Client: My target is a restriction endonuclease from Streptomyces, possibly just one domain: MAKARYDVSVGESDWEPLDDSHRLSGPPPEVARALPTTAPLTLPTEYLGWESFEHLVAAVVREVEGAFEARVFGRRGQKQQGIDVVGFFNGEKARVYQAKDYKKYTAANLEKAVKEFTTGSRPFESEHLIVMTTADISDTEIDNKLHALRKANPQLTIELCGRHQLSDKLASHSRIVTRFFGSETARTFCRVLEQPSITTETVAIASDAMVRGPVEHLGLQEDLEAARRLRKDQPAQAA

My starting design is an 80-residue minibinder: SPYAGWTPEEKEEERAVLEDMKKQSIFYKALLESILEQLQDDMRRGTARPETPEVIELIKDVIAILKRIIEKAEELIREL

Predicted structure:
Amino acid sequence: MAKARYDVSVGESDWEPLDDSHRLSGPPPEVARALPTTAPLTLPTEYLGWESFEHLVAAVVREVEGAFEARVFGRRGQKQQGIDVVGFFNGEKARVYQAKDYKKYTAANLEKAVKEFTTGSRPFESEHLIVMTTADISDTEIDNKLHALRKANPQLTIELCGRHQLSDKLASHSRIVTRFFGSETARTFCRVLEQPSITTETVAIASDAMVRGPVEHLGLQEDLEAARRLRKDQPAQAA
Amino acid sequence: SPYAGWTPEEKEEERAVLEDMKKQSIFYKALLESILEQLQDDMRRGTARPETPEVIELIKDVIAILKRIIEKAEELIREL
Repeated sequence: MAKARYDVSVGESDWEPLDDSHRLSGPPPEVARALPTTAPLTLPTEYLGWESFEHLVAAVVREVEGAFEARVFGRRGQKQQGIDVVGFFNGEKARVYQAKDYKKYTAANLEKAVKEFTTGSRPFESEHLIVMTTADISDTEIDNKLHALRKANPQLTIELCGRHQLSDKLASHSRIVTRFFGSETARTFCRVLEQPSITTETVAIASDAMVRGPVEHLGLQEDLEAARRLRKDQPAQAA
Repeated sequence: SPYAGWTPEEKEEERAVLEDMKKQSIFYKALLESILEQLQDDMRRGTARPETPEVIELIKDVIAILKRIIEKAEELIREL
């Protein structure tokens, strides 16, 4: 019978060392391929299967967050259960990372995760919960719930990392992006975000690619020209 | 309706285009908002490059355009 992750009966030995020999430290079983695009601005995390996403979370904890030691709980024959990773950092209480490979992550999911964390027992001293998901979390309901949960639990640091937040964390980690999304994705994604400087030219090029098609399809040229007139009333240079 | 006289098949094809466009634009808007927050944080910390204020304003302009794209796509989807 699988133990609940925060049950008082779960001891330190139930959290497996996430060292080089752990299955999650190895290559993912599948590499998520993006559809052919000219310049992906975020990573296609929705293409990761649940097992590959667990490998990604493990890699983020060890290689991006910089934990000097980590341990893993979960996946003892259970379906739809994510793993938990506890990361240890010098001079800090441990951080707990939850991997949630959900098509849609909801405010109710977040509330449940925080409630389980606050009411449960852990063999590690931790007041920092990070939920990582493949889903997009730009929903107003999620934002409101996160603010309410932070207010109700001032002793905790609560973070929620969806597709965009994960993309931000990985922007300078081309080897990890290659491992999980392939070299084509890494070359195009990391180049945009790893450029030595973000300039008006690089943003304009990327942004034009984002908006040109939709503007033409929807007939919004007049709106774009109105925005350009407003920018011209604030000249970028004195002649 | 801008779709008066369209066949059901034409409407369903356009609905798919508009839904994909909306999803993609929401995606890009969130990415730019993340970059904007980082650049604004750089300004607060005093580590921003000289170009950063201008880049911030450009990003804000593009976010506004993406918002208009999303709103118009949603409007047209309702009219299908």

Where do they meet?

Consultant: The binder's two helices lie against the target from Ser197 to Leu224, and the first also reaches target Leu41 and Thr42. Every structure and outcome here is a model's prediction, plausible but untested.

Client: What comes of changing the binder's valine 17 to isoleucine and methionine 21 to isoleucine?

Consultant: The calculation has no preference, so the starting design stays. In the first helix, position 17 rests on target His217 either way. Ile21 keeps target Pro214 and His217 but, being shorter than methionine, seems unable to reach Leu218.

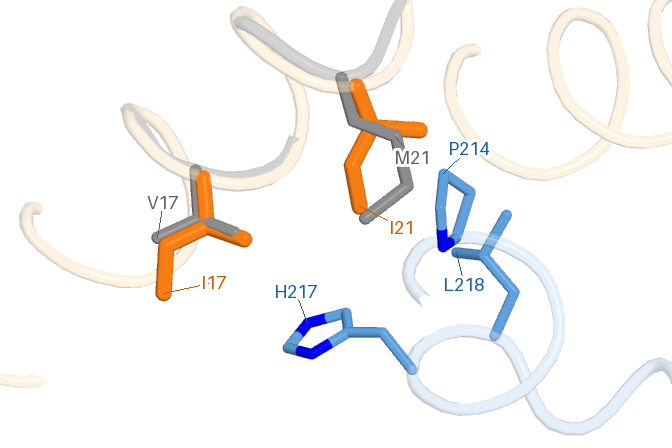
Valine 17 to isoleucine and methionine 21 to isoleucine, with old side chains gray, new ones orange, and target Pro214, His217 and Leu218 blue. Each close-up shows one of several predicted models, with close polar atoms joined by dashes; the discussion ignores those that don't recur across predictions.

Client: And leucine 31 to methionine, arginine 68 to leucine and lysine 72 to arginine?

Consultant: This variant is neither favored nor disfavored, and is dropped. Position 31 leaves target Leu41 and Thr42. In the second helix, position 68 loses its salt bridge to target Asp223, while Arg72 preserves the lysine's contacts.

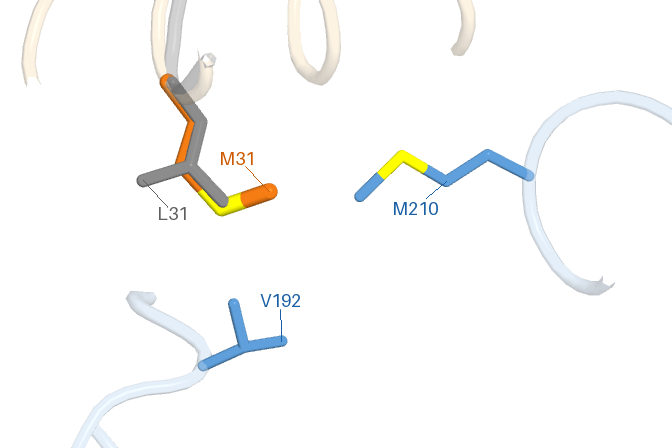
Leucine 31 to methionine, with target Val192 and Met210.

Client: What about serine 34 to glutamine with valine 55 to threonine?

Consultant: The calculation favors it, making it the best design so far. Thr55 resembles valine in shape but adds a hydroxyl, and now hydrogen bonds to target Thr200. The binder shifts, and its Tyr28 bonds to target Ser207. Gln34 has no lasting contact, though the replacements' effects cannot be separated.

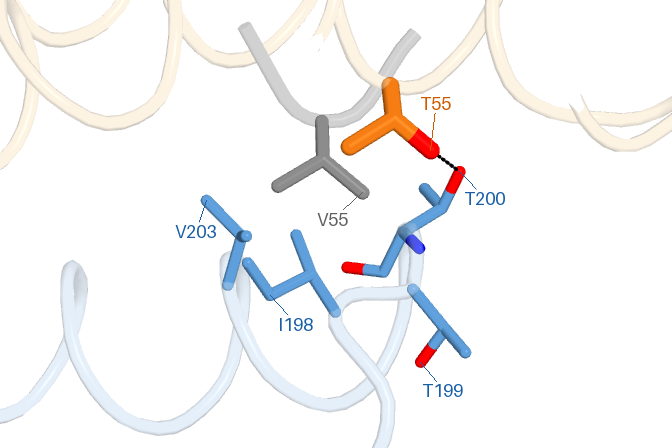
Valine 55 to threonine, with target Ile198, Thr199, Thr200 and Val203.

Client: Suppose we change glutamine 38 to valine?

Consultant: That is disfavored. Neither side chain holds on to the target, so local contacts don't explain it. The cost may be indirect, since the binder moves and its Tyr28 loses its hydrogen bonding to target Ser207.

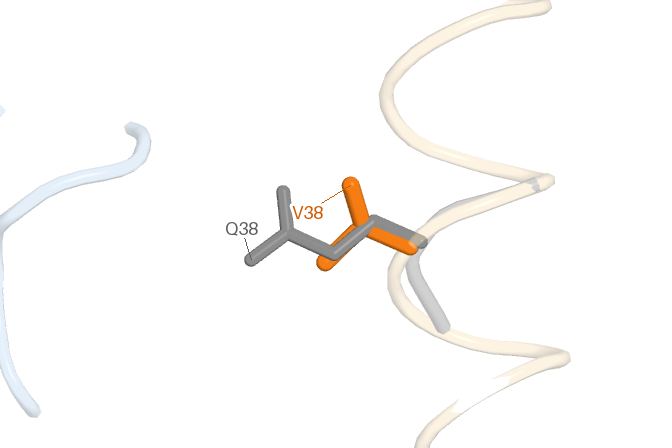
Glutamine 38 to valine, with no target residue near enough to draw.

Client: And glutamine 38 to valine together with isoleucine 59 to threonine?

Consultant: The calculation disfavors this pair too. Val38 still finds no partner, and the smaller Thr59 only grazes target Val203, which isoleucine lies against. Since Val38 is disfavored alone, Thr59 cannot be singled out for blame.

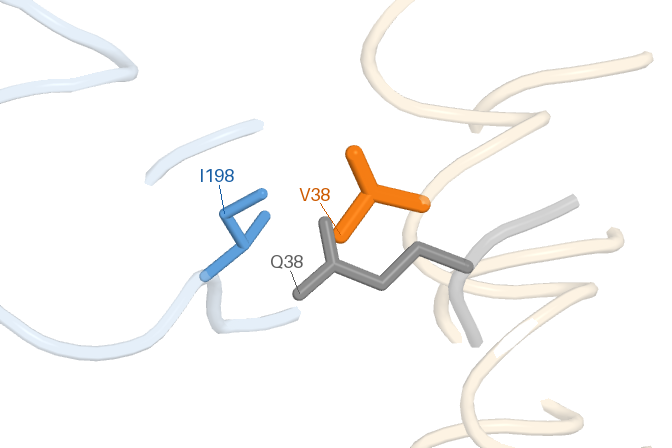
Glutamine 38 to valine, with target Ile198.

Client: How about phenylalanine 27 to glutamate, glutamate 54 to glycine and isoleucine 65 to leucine?

Consultant: It comes out level with the best design so far, which stays. Position 27 gives up a faint contact with target Leu41, and Gly54, lacking a side chain, largely releases target Thr200. Leu65 picks up target Val215 as binder Ile69 loses it.

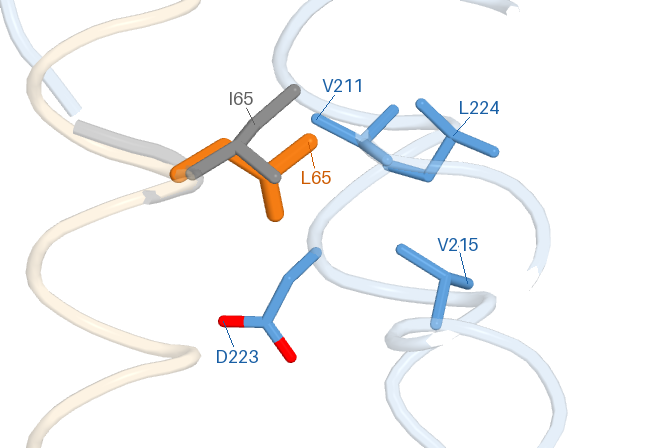
Isoleucine 65 to leucine, with target Val211, Val215, Asp223 and Leu224.

Client: What does methionine 21 to isoleucine do alone?

Consultant: The calculation is indifferent, so methionine remains. Isoleucine again keeps target Pro214 and His217 and misses Leu218, suggesting that this position can spare that contact.

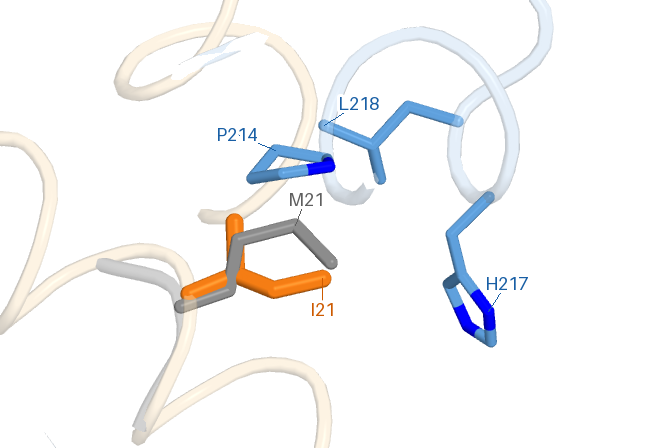
Methionine 21 to isoleucine, with target Pro214, His217 and Leu218.

Client: What about valine 17 to isoleucine, phenylalanine 27 to leucine and arginine 49 to leucine?

Consultant: This variant is favored, and all three replacements carry forward. Where Phe27 merely brushes target Leu41, Leu27 settles among target Pro44, Tyr47 and Phe181, a hydrophobic patch suited to it. As the binder shifts, its Ile26 gains target Tyr47 and its Tyr28 gains target Glu184 and Thr185. Ile17 stays on target His217, and Leu49, in the loop, rests on target Ser197. Leu27 looks important, but this variant doesn't isolate it.

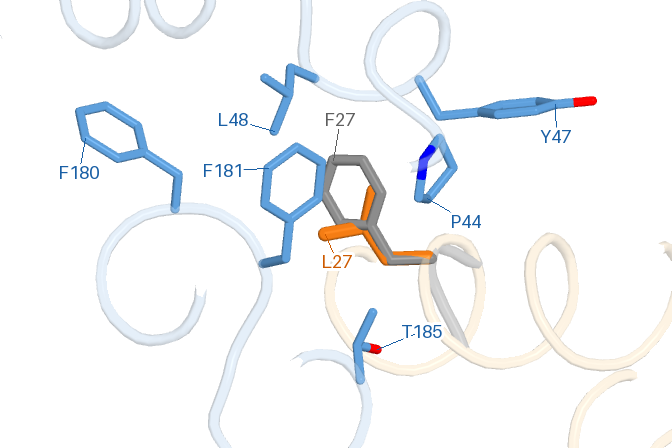
Phenylalanine 27 to leucine, with target Pro44, Tyr47, Phe181 and their neighbors.

Client: And alanine 30 to proline with leucine 31 to valine?

Consultant: The calculation strongly disfavors them. Position 30 loses target Pro44 and Tyr47, and position 31 loses target Thr185, Thr188 and Phe189. Proline probably distorts the first helix, and valine may be too short; either could be responsible.

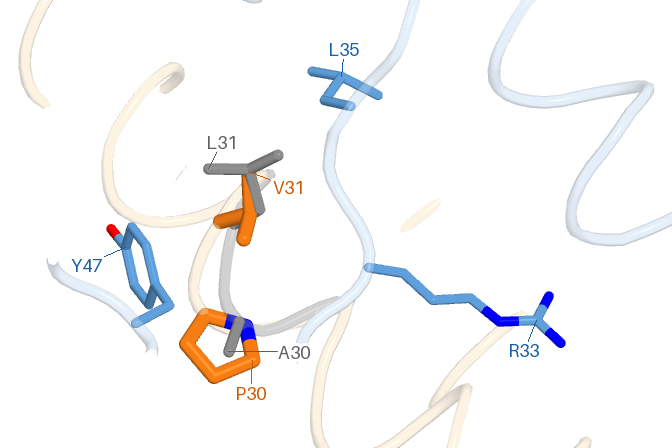
Alanine 30 to proline and leucine 31 to valine, with target Arg33, Leu35 and Tyr47.

Client: How does glutamine 38 to valine fare on the present design?

Consultant: Here it makes no real difference, so glutamine stays. Gln38 now touches target Leu41 and hydrogen bonds to the backbone of Ala39, while valine leans on target Thr38 and Ala39, apparently an even trade. A replacement's effect can depend on the design around it.

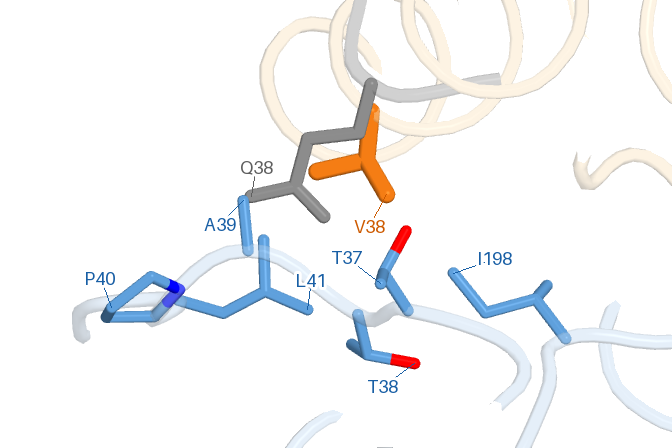
Glutamine 38 to valine, with target Thr38, Ala39, Leu41 and their neighbors.

Client: What if we return leucine 27 to phenylalanine?

Consultant: That is heavily disfavored. Phenylalanine loses the patch formed by target Pro44, Tyr47 and Phe181, and binder Ile26 and Tyr28 shed contacts too. This isolates position 27: the rigid ring seemingly cannot fit where leucine does.

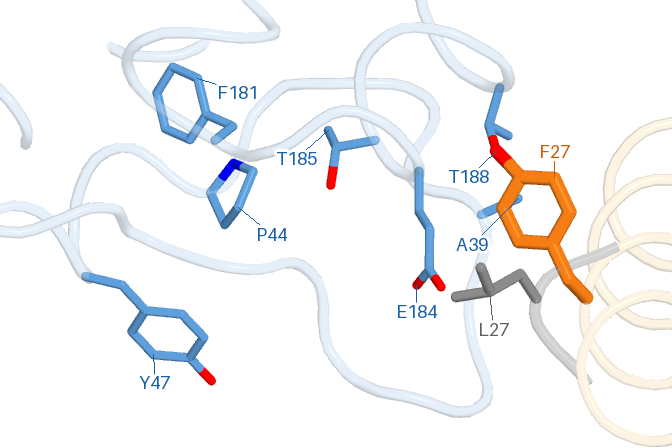
Leucine 27 to phenylalanine, with target residues including Pro44, Tyr47 and Phe181.

Client: And tyrosine 28 to aspartate, threonine 47 to valine and lysine 72 to methionine?

Consultant: The variant is disfavored by a wide margin, and cannot be placed reliably on the target. Tyr28 spans target Glu184, Thr185, Ala206 and Met210 and hydrogen bonds to Thr188 and Ser207, which a short, charged aspartate is unlikely to match. Binder Thr47 and Lys72 touch much less, but their replacements may contribute.

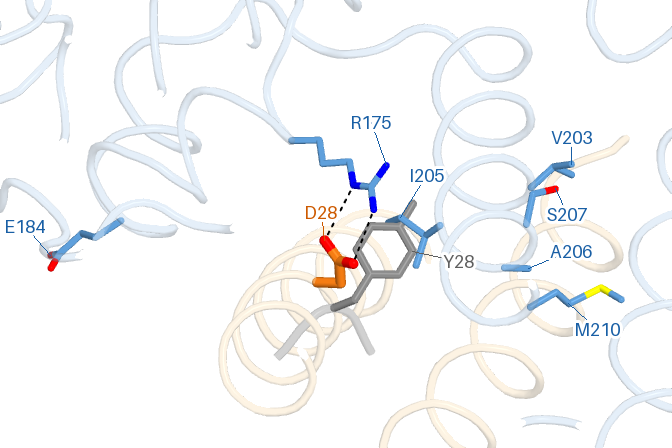
Tyrosine 28 to aspartate, with target residues including Glu184, Ala206, Ser207 and Met210.

Client: What about isoleucine 59 to threonine by itself?

Consultant: The calculation strongly favors it, and it becomes the best design so far. Its own contact with target Val203 fades, which doesn't explain the gain. The benefit may arise elsewhere: binder Glu51 now hydrogen bonds to target Thr200, while binder Leu31 and Ile69 reach target Leu41 and Val215, respectively. Its earlier, disfavored appearance involves Val38 and a different design.

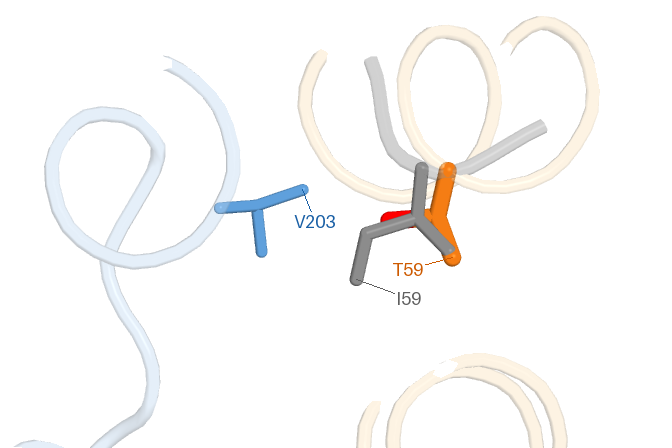
Isoleucine 59 to threonine, with target Val203.

Client: And serine 25 to phenylalanine?

Consultant: It is sharply disfavored. Serine hardly reaches target Met210, whereas the ring covers Met210 and Pro214. However, binder Tyr28 loses its packing against target Ala206 and Ser207 and its bond to the latter's backbone, so the added bulk probably displaces it.

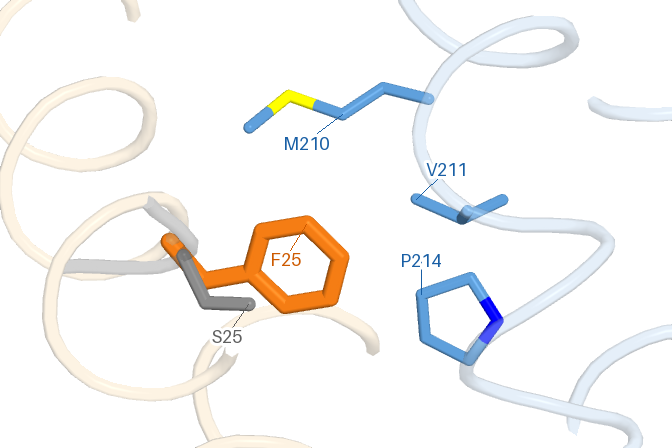
Serine 25 to phenylalanine, with target Met210, Val211 and Pro214.

Client: How does leucine 32 to phenylalanine do?

Consultant: The calculation disfavors it strongly. Leucine skims target Val203 and Ser207; phenylalanine presses on both, plus Ala206 and Met210. Meanwhile binder Leu27 loses target Pro44 and Phe181, and binder Gln24 loses target Met210. The ring may wedge the helix away from more valuable contacts.

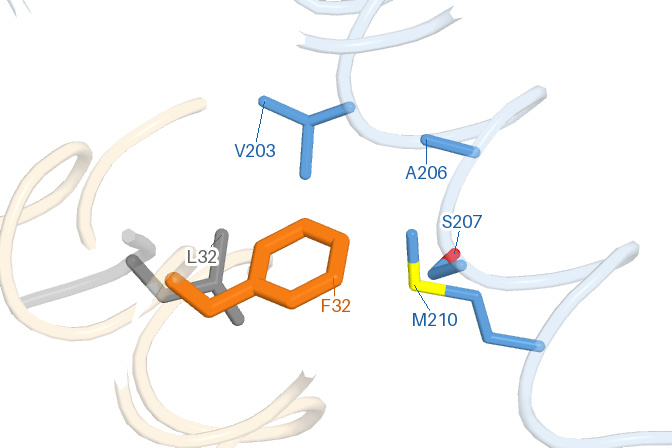
Leucine 32 to phenylalanine, with target Val203, Ala206, Ser207 and Met210.

Client: What about lysine 23 to arginine with alanine 73 to phenylalanine?

Consultant: That pair is disfavored. Both positions go from glancing to closer contact: Arg23 hydrogen bonds to the backbone of target Phe180, and Phe73 lies on target Pro214 and Leu218. But binder Met21 loses those same residues, suggesting that the ring competes for an occupied surface.

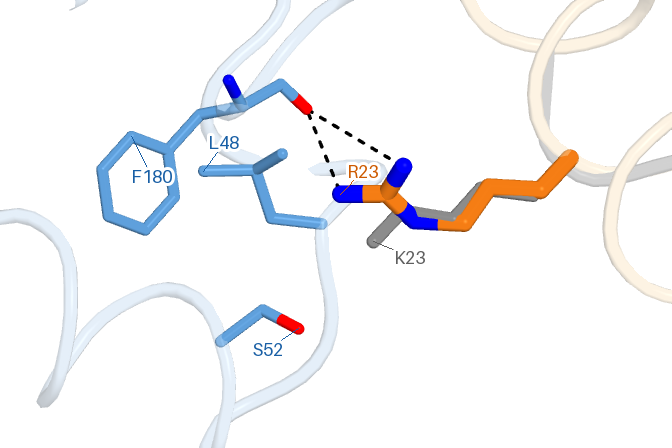
Lysine 23 to arginine, with target Leu48, Ser52 and Phe180.

Client: And methionine 21 to tryptophan, alanine 30 to asparagine and aspartate 41 to glutamate?

Consultant: Together they are greatly disfavored. Trp21 trades target Leu218 for Gly213, Asn30 loses target Pro44 and Tyr47, and Glu41 loses a faint touch on target Thr38. Binder Ile26 and Leu27 also lose contacts. A larger, polar residue may suit position 30 poorly, though tryptophan's bulk could equally shift the helix.

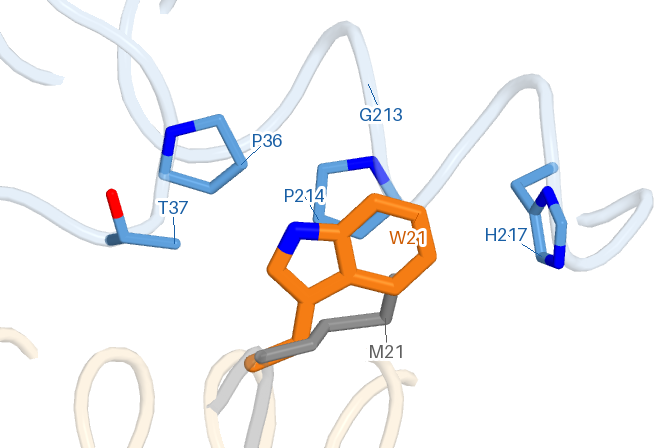
Methionine 21 to tryptophan, with target residues including Gly213, Pro214 and His217.

Client: What of glutamine 24 to valine, leucine 27 to isoleucine and leucine 32 to aspartate?

Consultant: The calculation heavily disfavors this variant and finds no trustworthy placement for it, so its contacts are unknown. Valine may forfeit Gln24's contact with target Met210, isoleucine's branching may fit poorly by target Tyr47, and aspartate brings charge near hydrophobic target Val203. All three are also poorer helix formers than the residues they replace.

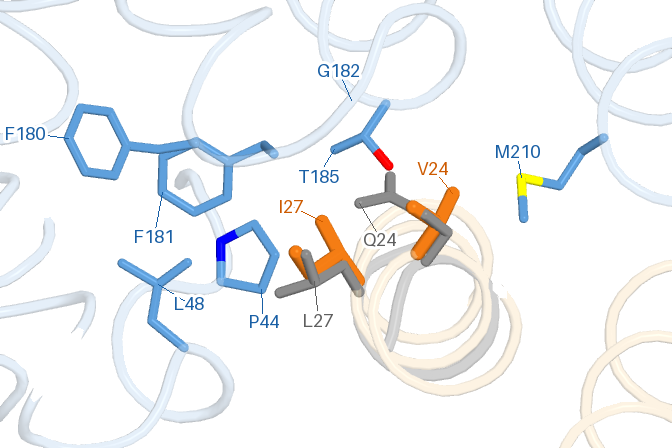
Leucine 27 to isoleucine and glutamine 24 to valine, with target residues including Pro44, Phe181 and Met210.

Client: Which design comes out best overall?

Consultant: The one carrying valine 17 to isoleucine, phenylalanine 27 to leucine, serine 34 to glutamine, arginine 49 to leucine, valine 55 to threonine and isoleucine 59 to threonine. It is strongly favored over the start, and its interface is predicted with confidence.

Its sequence is: SPYAGWTPEEKEEERAILEDMKKQSILYKALLEQILEQLQDDMRRGTALPETPETIELTKDVIAILKRIIEKAEELIREL

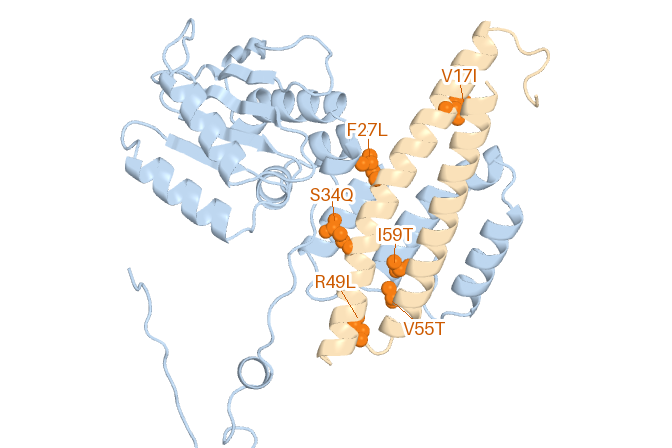
The final complex, with the target pale blue, the binder pale orange and side chains that differ from the start as orange spheres.

Client: So what does this target want from a binder?

Consultant: On the binder's first helix, the predictions favor leucine at 27 and a small alanine at 30 against target Pro44 and Tyr47, tyrosine at 28 bonding to target Thr188 and Ser207, and leucine at 31 by target Phe189. Of these, only position 27 is tested alone. Binder Gln34 and Gln38 add hydrogen bonds to the target's loop at Thr42 and Ala39.

On the second helix, they favor polar Glu51 and Thr55 bonding to target Thr200, with threonine at 59. Hydrophobic Leu58, Val62, Ile65, Leu66 and Ile69 follow the target helix from Val203 to Val215.

They disfavor phenylalanine at binder positions 25, 27 and 32, and combinations placing proline or asparagine at 30 or aspartate at 28 or 32. Above all, the predictions favor keeping binder Leu27 and Tyr28 seated over adding contacts beside them.